User: The target is a bacterial general secretion pathway GspH domain-containing protein, possibly just one domain of it.

Its sequence is: MTGIDRFICAAAQVQMCIENDSCYTASAWELNVPDFVVIDLDKKVVSTTKASGLNRSTTFTSVSKSNGTLFLQGVEAGRAFSFVIDEATGRMTVAVARDGITVNVFGACTATNI

The starting antibody Fv is: VH: QVQLQQSDAELVKPGASVKISCKASGYTLTSPIMHWAKQKPEQGLEWIGYIMVSTGNTKYNEKFKGKATLTADKSSSTAYMQLNSLTSEDSAVYFCKRFPGDHWGQGTTLTVSS VL: DIQMTQSPASLSVSVGETVTITCRASENIDQLLAWYQQKQGKSPQLLVYAISKLADGVPSRFSGSGSGTQYSLKINSLQSEDFGSYYCQHYNYETGTFGGGTRLEIK

Where is the site?

Advisor: It includes a short helix bearing Trp29 and Glu30, strand residues Met16, Ile18 and Asp21, and loop residues Asn32, Asp35 and Leu54. Target residues have no prefix, while H: and L: mark the antibody's heavy and light chains, each numbered sequentially. All structures and binding outcomes here are computed, not measured.

User: What happens with H:p.Leu29Ala + H:p.Asn57Lys + L:p.Asn92Ser + L:p.Tyr93Ile?

Advisor: H:Leu29 and L:Asn92 lack steady contacts, H:Asn57 grazes Asn20, and L:Tyr93 rests against Ile18 and Ile101. The candidate is predicted to bind better and becomes the incumbent. The pose shifts: L:Ile93 meets Leu31, H:Thr30 hydrogen-bonds to Tyr24, and H:Pro32 reaches Ile18, while H:Ser54 loses its bond to Asp21. The new seating may explain the gain, but no substitution can be singled out.

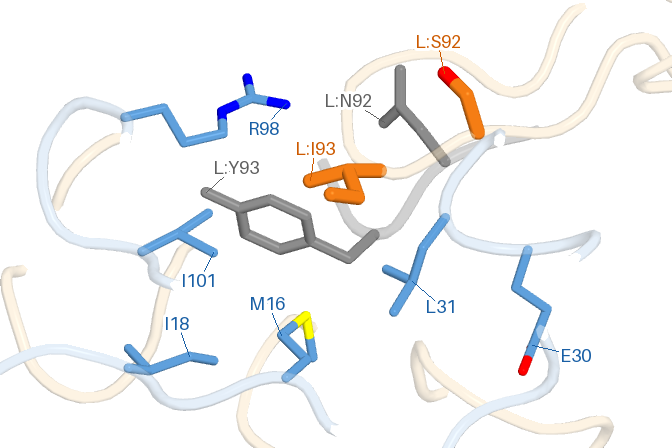
L:p.Tyr93Ile + L:p.Asn92Ser near Glu30, Leu31 and Ile101, with old side chains gray, new ones orange and target residues blue. Each close-up shows one of several predicted models, with close polar atoms joined by dashes; the text follows the consensus of the predictions, so the two can differ.

User: And H:p.Ser54Lys + H:p.Thr55His + H:p.Pro100Leu + L:p.Gln31Trp?

Advisor: H:Ser54 bonds to Glu19's backbone, H:Thr55 brushes Glu19, H:Pro100 contacts Met16 and Ala26, and L:Gln31 hydrogen-bonds with Trp29 and Ser52. Predicted binding is far worse, with no reliable placement. Larger side chains may crowd the site and disrupt those bonds.

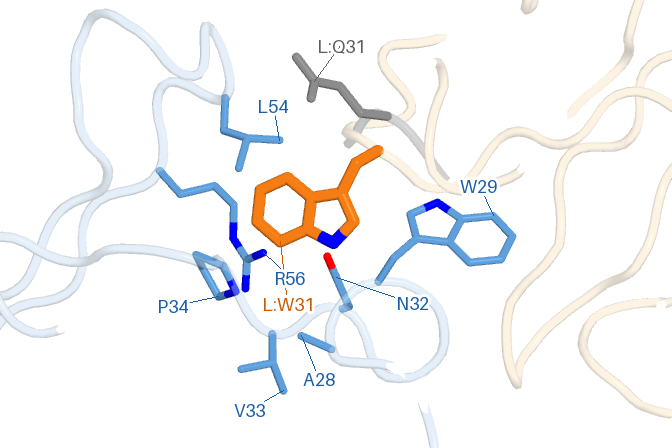
L:p.Gln31Trp overlaid on the incumbent's pose, near Trp29, Asn32 and Leu54.

User: What about H:p.Pro100Thr + H:p.Gly101Glu + L:p.Ala50Met + L:p.Glu94Phe?

Advisor: H:Pro100 touches Met16 and Ala26, H:Gly101's backbone bonds to Glu30, L:Ala50 meets Trp29, and L:Glu94 pairs with Arg98. The set is predicted to be strongly deleterious. The pose is uncertain; removing a salt bridge and putting an acid beside Glu30 could both contribute.

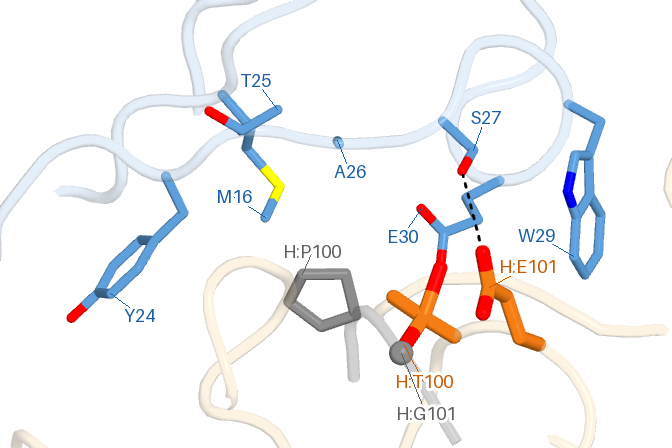
H:p.Pro100Thr + H:p.Gly101Glu near Met16, Ala26 and Glu30.

User: How does H:p.Arg98Leu fare?

Advisor: H:Arg98, at the base of CDR-H3, only skims Tyr24. The candidate is predicted to bind far worse, without a dependable pose. So faint a contact cannot explain that; perhaps the arginine supports the loop's shape.

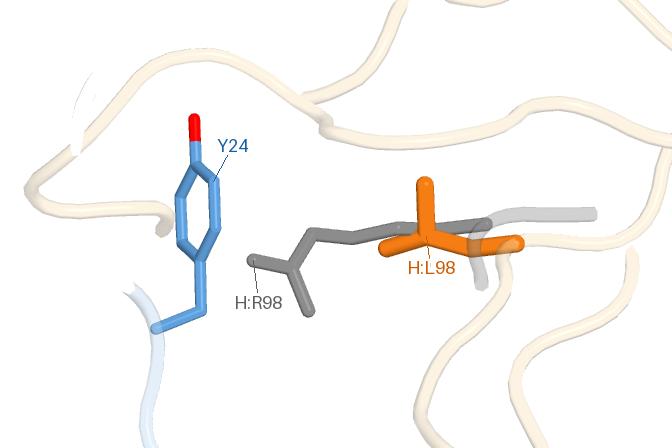
H:p.Arg98Leu beside Tyr24.

User: And H:p.Thr30Ser + H:p.Lys57Thr + H:p.Pro100Ile + L:p.Asp30Asn?

Advisor: H:Thr30 bonds to Tyr24 and H:Pro100 contacts Met16 and Ala26. H:Lys57 grazes Asp99, and L:Asp30 grazes Asn32, Leu54 and Arg56. These substitutions are predicted to be very deleterious together. No trustworthy complex emerges. Weaker packing on Tyr24 or a distorted CDR-H3 is a possible cause.

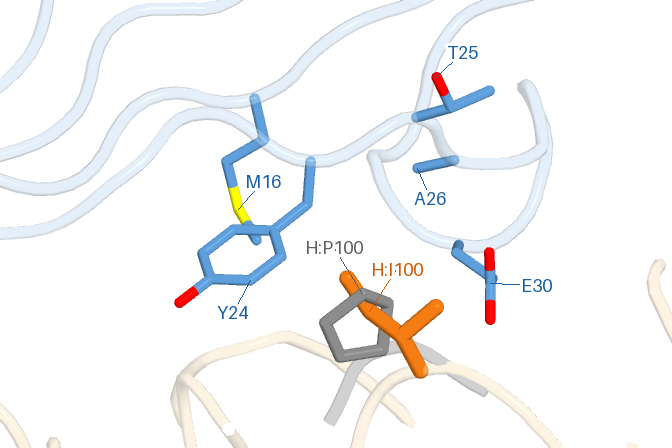
H:p.Pro100Ile near Met16, Tyr24 and Ala26.

User: What of H:p.Thr30Trp + H:p.Pro32Trp + H:p.Pro100Asn + L:p.Ile93Thr?

Advisor: H:Thr30 and H:Pro32 share Tyr24, the latter also touching Ile18. H:Pro100 meets Met16 and Ala26, and L:Ile93 meets Leu31. Binding is predicted to be much worse, and the placement is unreliable. The tryptophans may overfill CDR-H1, while the other substitutions put polar groups against hydrophobic partners.

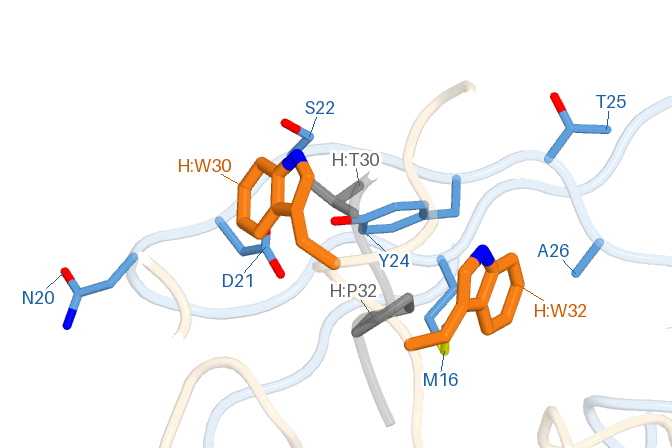
H:p.Pro32Trp + H:p.Thr30Trp overlaid on the incumbent's pose, near Asp21 and Tyr24.

User: What does L:p.Asp30Asn do alone?

Advisor: L:Asp30 lightly touches Asn32, Leu54 and Arg56. The substitution is predicted to be neutral, so the incumbent stays. Asparagine still brushes Asn32 and Leu54, though L:Leu32 loses Trp29. The negative charge appears dispensable.

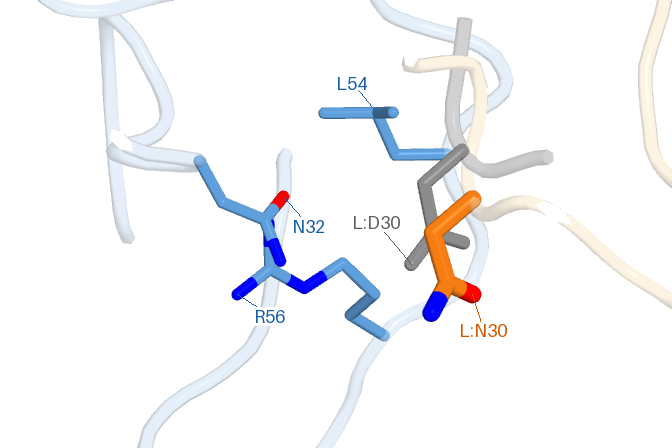
L:p.Asp30Asn near Asn32, Leu54 and Arg56.

User: And H:p.Pro32Lys + H:p.Phe99Tyr + L:p.Leu32Ile + L:p.Tyr49Phe?

Advisor: H:Pro32 lies against Ile18 and Tyr24, and H:Phe99 against Met16, Glu30 and Leu31. L:Leu32 and L:Tyr49 touch Trp29, with L:Leu32 also reaching Asn32. This candidate is predicted to bind worse. H:Lys32 gains a salt bridge to Asp21 and H:Tyr99 bonds to Glu30's backbone, but H:Tyr99 loses the hydrophobic contacts, L:Ile32 leaves Trp29, and H:Thr30 leaves Tyr24. The new polar bonds apparently cannot repay the lost packing.

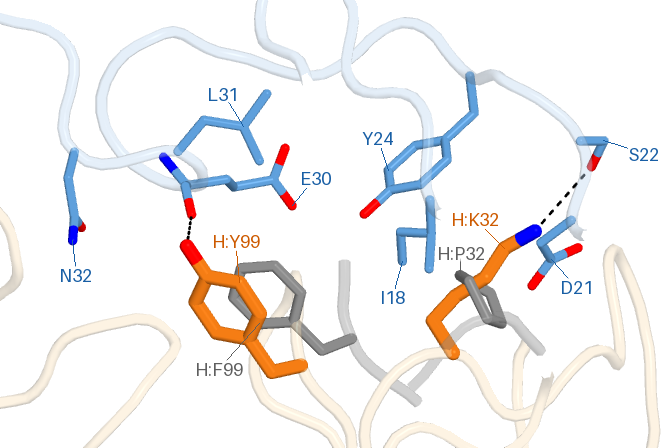
H:p.Pro32Lys + H:p.Phe99Tyr near Asp21, Tyr24 and Glu30.

User: How about H:p.Gly101Ser + L:p.Asp30Gly + L:p.Gln31Tyr + L:p.Ile93Tyr?

Advisor: H:Gly101 bonds to Glu30, L:Asp30 skims Asn32, Leu54 and Arg56, L:Gln31 bonds with Trp29 and Ser52, and L:Ile93 contacts Leu31. The combination is predicted to be deleterious. H:Ser101 keeps the backbone bond, but L:Tyr31 retains only contact with Leu54, and L:Tyr93 trades Leu31 for Arg98 and Ile101. Losing glutamine's hydrogen bonds or the Leu31 contact may be the cost.

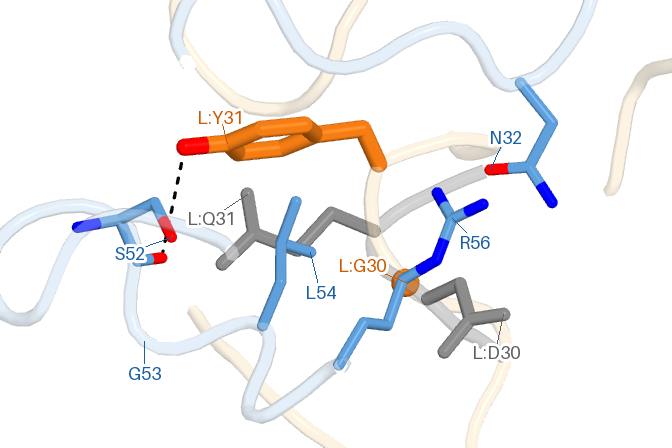
L:p.Gln31Tyr + L:p.Asp30Gly near Asn32, Ser52 and Leu54.

User: And L:p.Asp30Tyr?

Advisor: L:Asp30 makes only glancing contact with Asn32, Leu54 and Arg56. Predicted binding is about unchanged, and the incumbent remains. The tyrosine leans on Arg56 without evident benefit, suggesting a tolerant position at the rim.

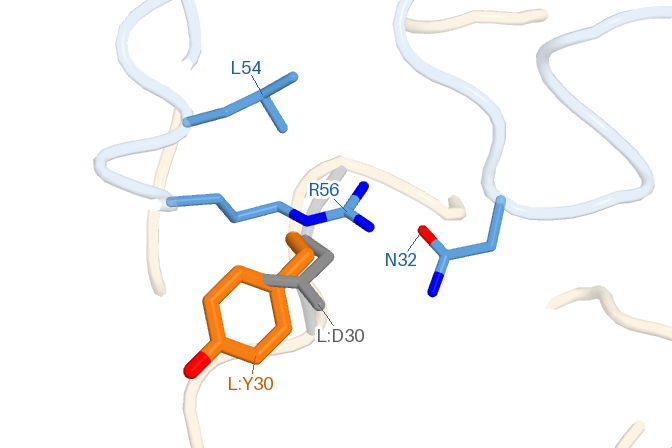
L:p.Asp30Tyr near Asn32, Leu54 and Arg56.

User: What about H:p.Thr30Ser + H:p.Gly101Asn + L:p.Asp30Glu + L:p.Ile93His?

Advisor: H:Thr30 bonds to Tyr24, H:Gly101 bonds to Glu30, L:Asp30 brushes Asn32, Leu54 and Arg56, and L:Ile93 touches Leu31. The candidate is predicted to bind worse. L:Glu30 forms a salt bridge with Arg56, and H:Asn101 keeps its backbone bond. However, H:Ser30 hardly reaches Tyr24, L:His93 swaps Leu31 for Met16 and Ile101, and L:Leu32 loses Trp29. Again, lost packing seems to outweigh a new charge pair.

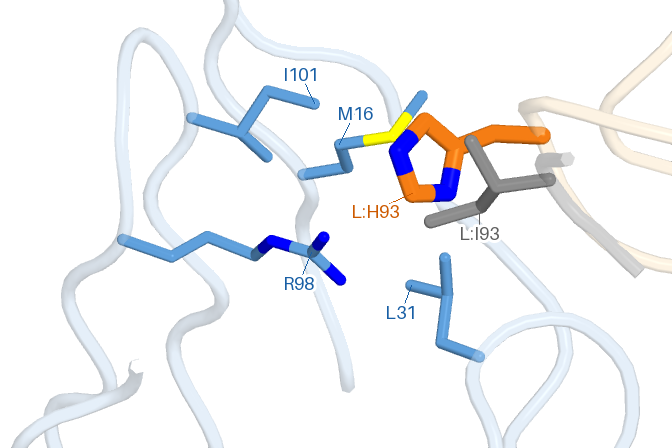
L:p.Ile93His near Met16, Leu31 and Ile101.

User: What happens with H:p.Pro32Trp by itself?

Advisor: H:Pro32 nestles against Ile18 and Tyr24. Replacing it is predicted to be severely deleterious, leaving no credible pose. Proline's compact, rigid ring probably suits this spot, and this substitution could alone account for the earlier result with paired tryptophans.

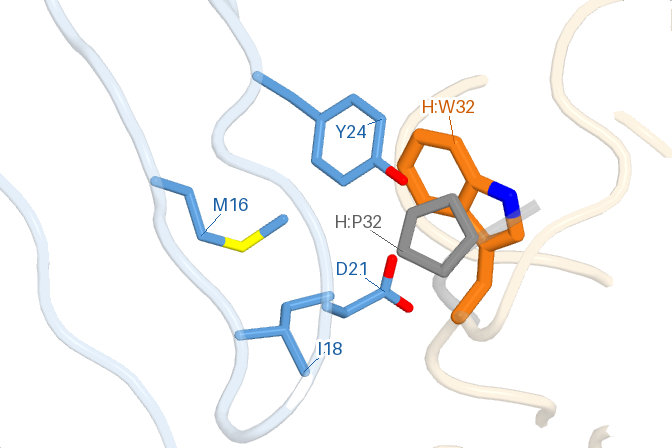
H:p.Pro32Trp near Ile18, Asp21 and Tyr24.

User: And H:p.Gly101Asp + L:p.Leu33Phe + L:p.Tyr49Ser + L:p.Ala50Arg?

Advisor: H:Gly101 bonds to Glu30. L:Tyr49 and L:Ala50 rest against Trp29, which L:Leu33 grazes. Far worse binding is predicted, with no settled placement. The substitutions plausibly dismantle the pocket around Trp29 and introduce repulsion at Glu30.

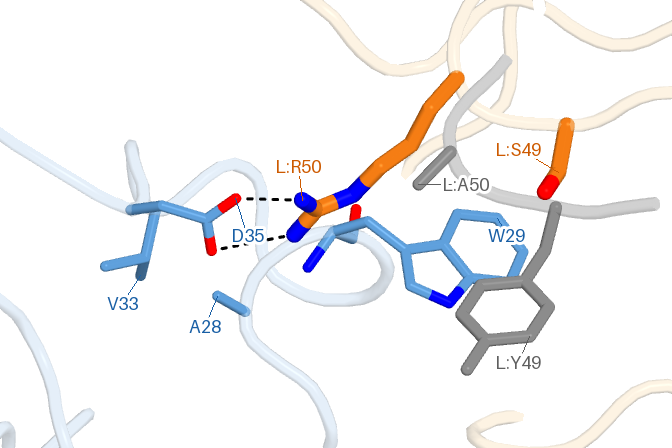
L:p.Ala50Arg + L:p.Tyr49Ser near Trp29 and Asp35.

User: How does H:p.Pro100Leu fare alone?

Advisor: H:Pro100 contacts Met16 and Ala26. The substitution is predicted to be beneficial, giving a new incumbent. Leucine keeps both partners and adds Tyr24, while L:Asp30 gains a bond to Asn32 and H:Phe99 loses Met16. Wider hydrophobic coverage probably helps. The earlier candidate containing this leucine presumably suffered from its other substitutions or their combination.

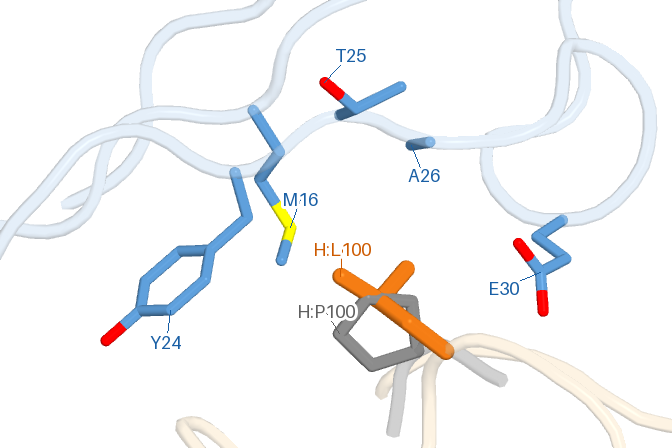
H:p.Pro100Leu near Met16, Tyr24 and Ala26.

User: What of H:p.Pro32Gly + H:p.Ser54Leu + L:p.Lys53Tyr + L:p.Ile93Val?

Advisor: H:Pro32 touches Ile18 and Tyr24, H:Ser54 bonds to Glu19's backbone, L:Lys53 pairs with Asp35, and L:Ile93 contacts Leu31 and Ile101. The candidate is predicted to bind much worse and cannot be placed with confidence. Losing proline's rigidity, serine's hydroxyl or the salt bridge could each matter.

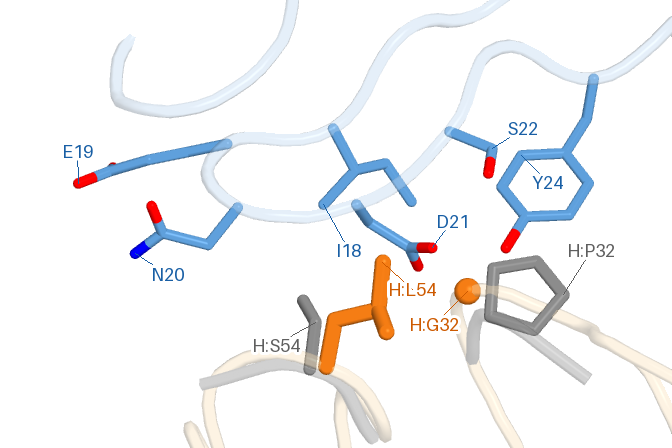
H:p.Ser54Leu + H:p.Pro32Gly overlaid on the incumbent's pose, near Ile18, Glu19 and Tyr24.

User: And H:p.Ser31Leu + H:p.Met34Val + H:p.Leu100Pro + L:p.Tyr91Val?

Advisor: H:Ser31 and H:Met34 have no lasting contacts, H:Leu100 covers Met16, Tyr24 and Ala26, and L:Tyr91 touches Trp29. The set is predicted to be beneficial and becomes the incumbent. L:Val91 keeps Trp29 and L:Leu32 gains Glu30, but H:Pro100 gives up Tyr24, H:Thr30 loses its hydrogen bond, and H:Pro32 loses Ile18. H:Leu31 and H:Val34 still have no steady partner. These contacts do not explain the gain. Since leucine beats proline in isolation, the other substitutions probably compensate, perhaps by reshaping the loops.

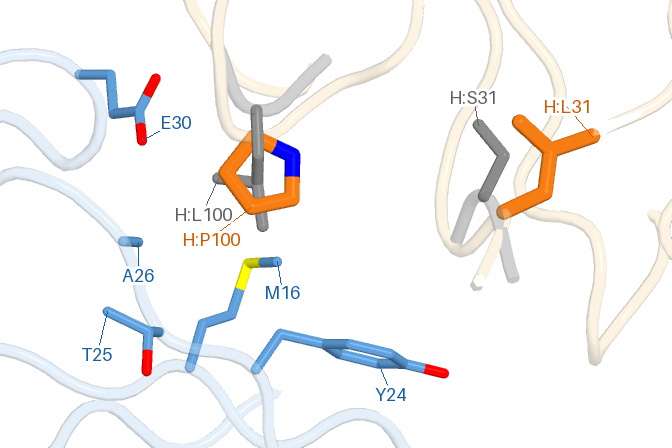
H:p.Leu100Pro + H:p.Ser31Leu, shown with Met16, Tyr24 and Ala26.

User: What about H:p.Pro32Val + L:p.Leu32Asn + L:p.Leu33Pro + L:p.Ala50Lys?

Advisor: H:Pro32 meets Tyr24, and L:Leu32 spans Trp29, Glu30 and Asn32. L:Ala50 rests on Trp29, which L:Leu33 brushes. This candidate is predicted to bind far worse. H:Val32 keeps Tyr24, and salt bridges appear from L:Lys50 to Asp35 and H:Lys57 to Asp99. Yet L:Asn32 makes only faint contacts, and L:Asp30 and L:Gln31 lose hydrogen bonds. A disturbed CDR-L1 is a likely contributor.

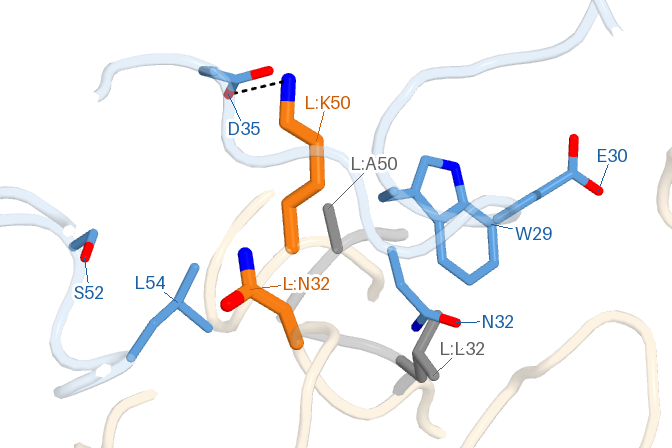
L:p.Leu32Asn + L:p.Ala50Lys near Trp29, Glu30 and Asp35.

User: Which design is best overall?

Advisor: It carries H:p.Leu29Ala + H:p.Ser31Leu + H:p.Met34Val + H:p.Asn57Lys + L:p.Tyr91Val + L:p.Asn92Ser + L:p.Tyr93Ile. It is predicted to bind far better than the starting Fv, with a confidently modelled interface.

Its sequence is: VH: QVQLQQSDAELVKPGASVKISCKASGYTATLPIVHWAKQKPEQGLEWIGYIMVSTGKTKYNEKFKGKATLTADKSSSTAYMQLNSLTSEDSAVYFCKRFPGDHWGQGTTLTVSS VL: DIQMTQSPASLSVSVGETVTITCRASENIDQLLAWYQQKQGKSPQLLVYAISKLADGVPSRFSGSGSGTQYSLKINSLQSEDFGSYYCQHVSIETGTFGGGTRLEIK

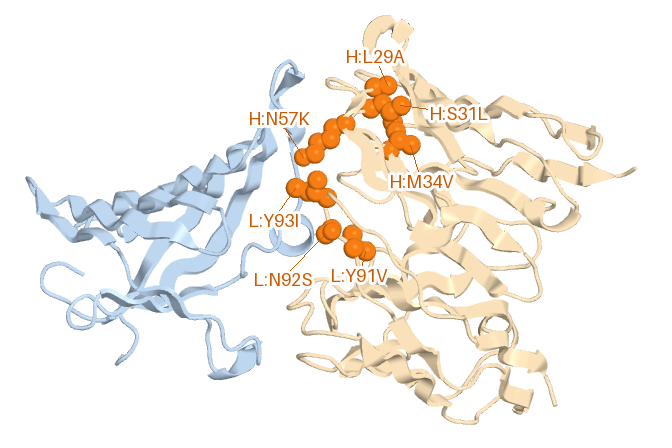
The whole final complex, with the target pale blue, the binder pale orange and side chains that differ from the start as orange spheres.

User: What does this target want from a binder?

Advisor: The predictions favor hydrophobic packing around Trp29, supplied by L:Leu32, L:Tyr49, a small L:Ala50 and L:Val91. They also favor nonpolar cover for Met16, Ile18, Leu31 and Ile101, shared among H:Ile33, H:Met52, H:Phe99 and L:Ile93. Tyr24 suits H:Thr30 and a compact H:Pro32, while H:100 accepts proline or leucine.

Polar contacts complete the modelled interface: H:Gly101's backbone bonds to Glu30, L:Gln31 bonds to Val33's backbone, and L:Lys53, L:Glu94 and H:Lys74 pair with Asp35, Arg98 and Asp21, respectively. L:30 tolerates asparagine or tyrosine.

The clearest things to avoid are tryptophan at H:32 and leucine in place of H:Arg98, each predicted to be very deleterious alone. With less certainty, because the evidence comes from combined substitutions, the predictions disfavor replacing H:Gly101, stripping the Trp29 pocket, and trading hydrophobic packing for extra salt bridges.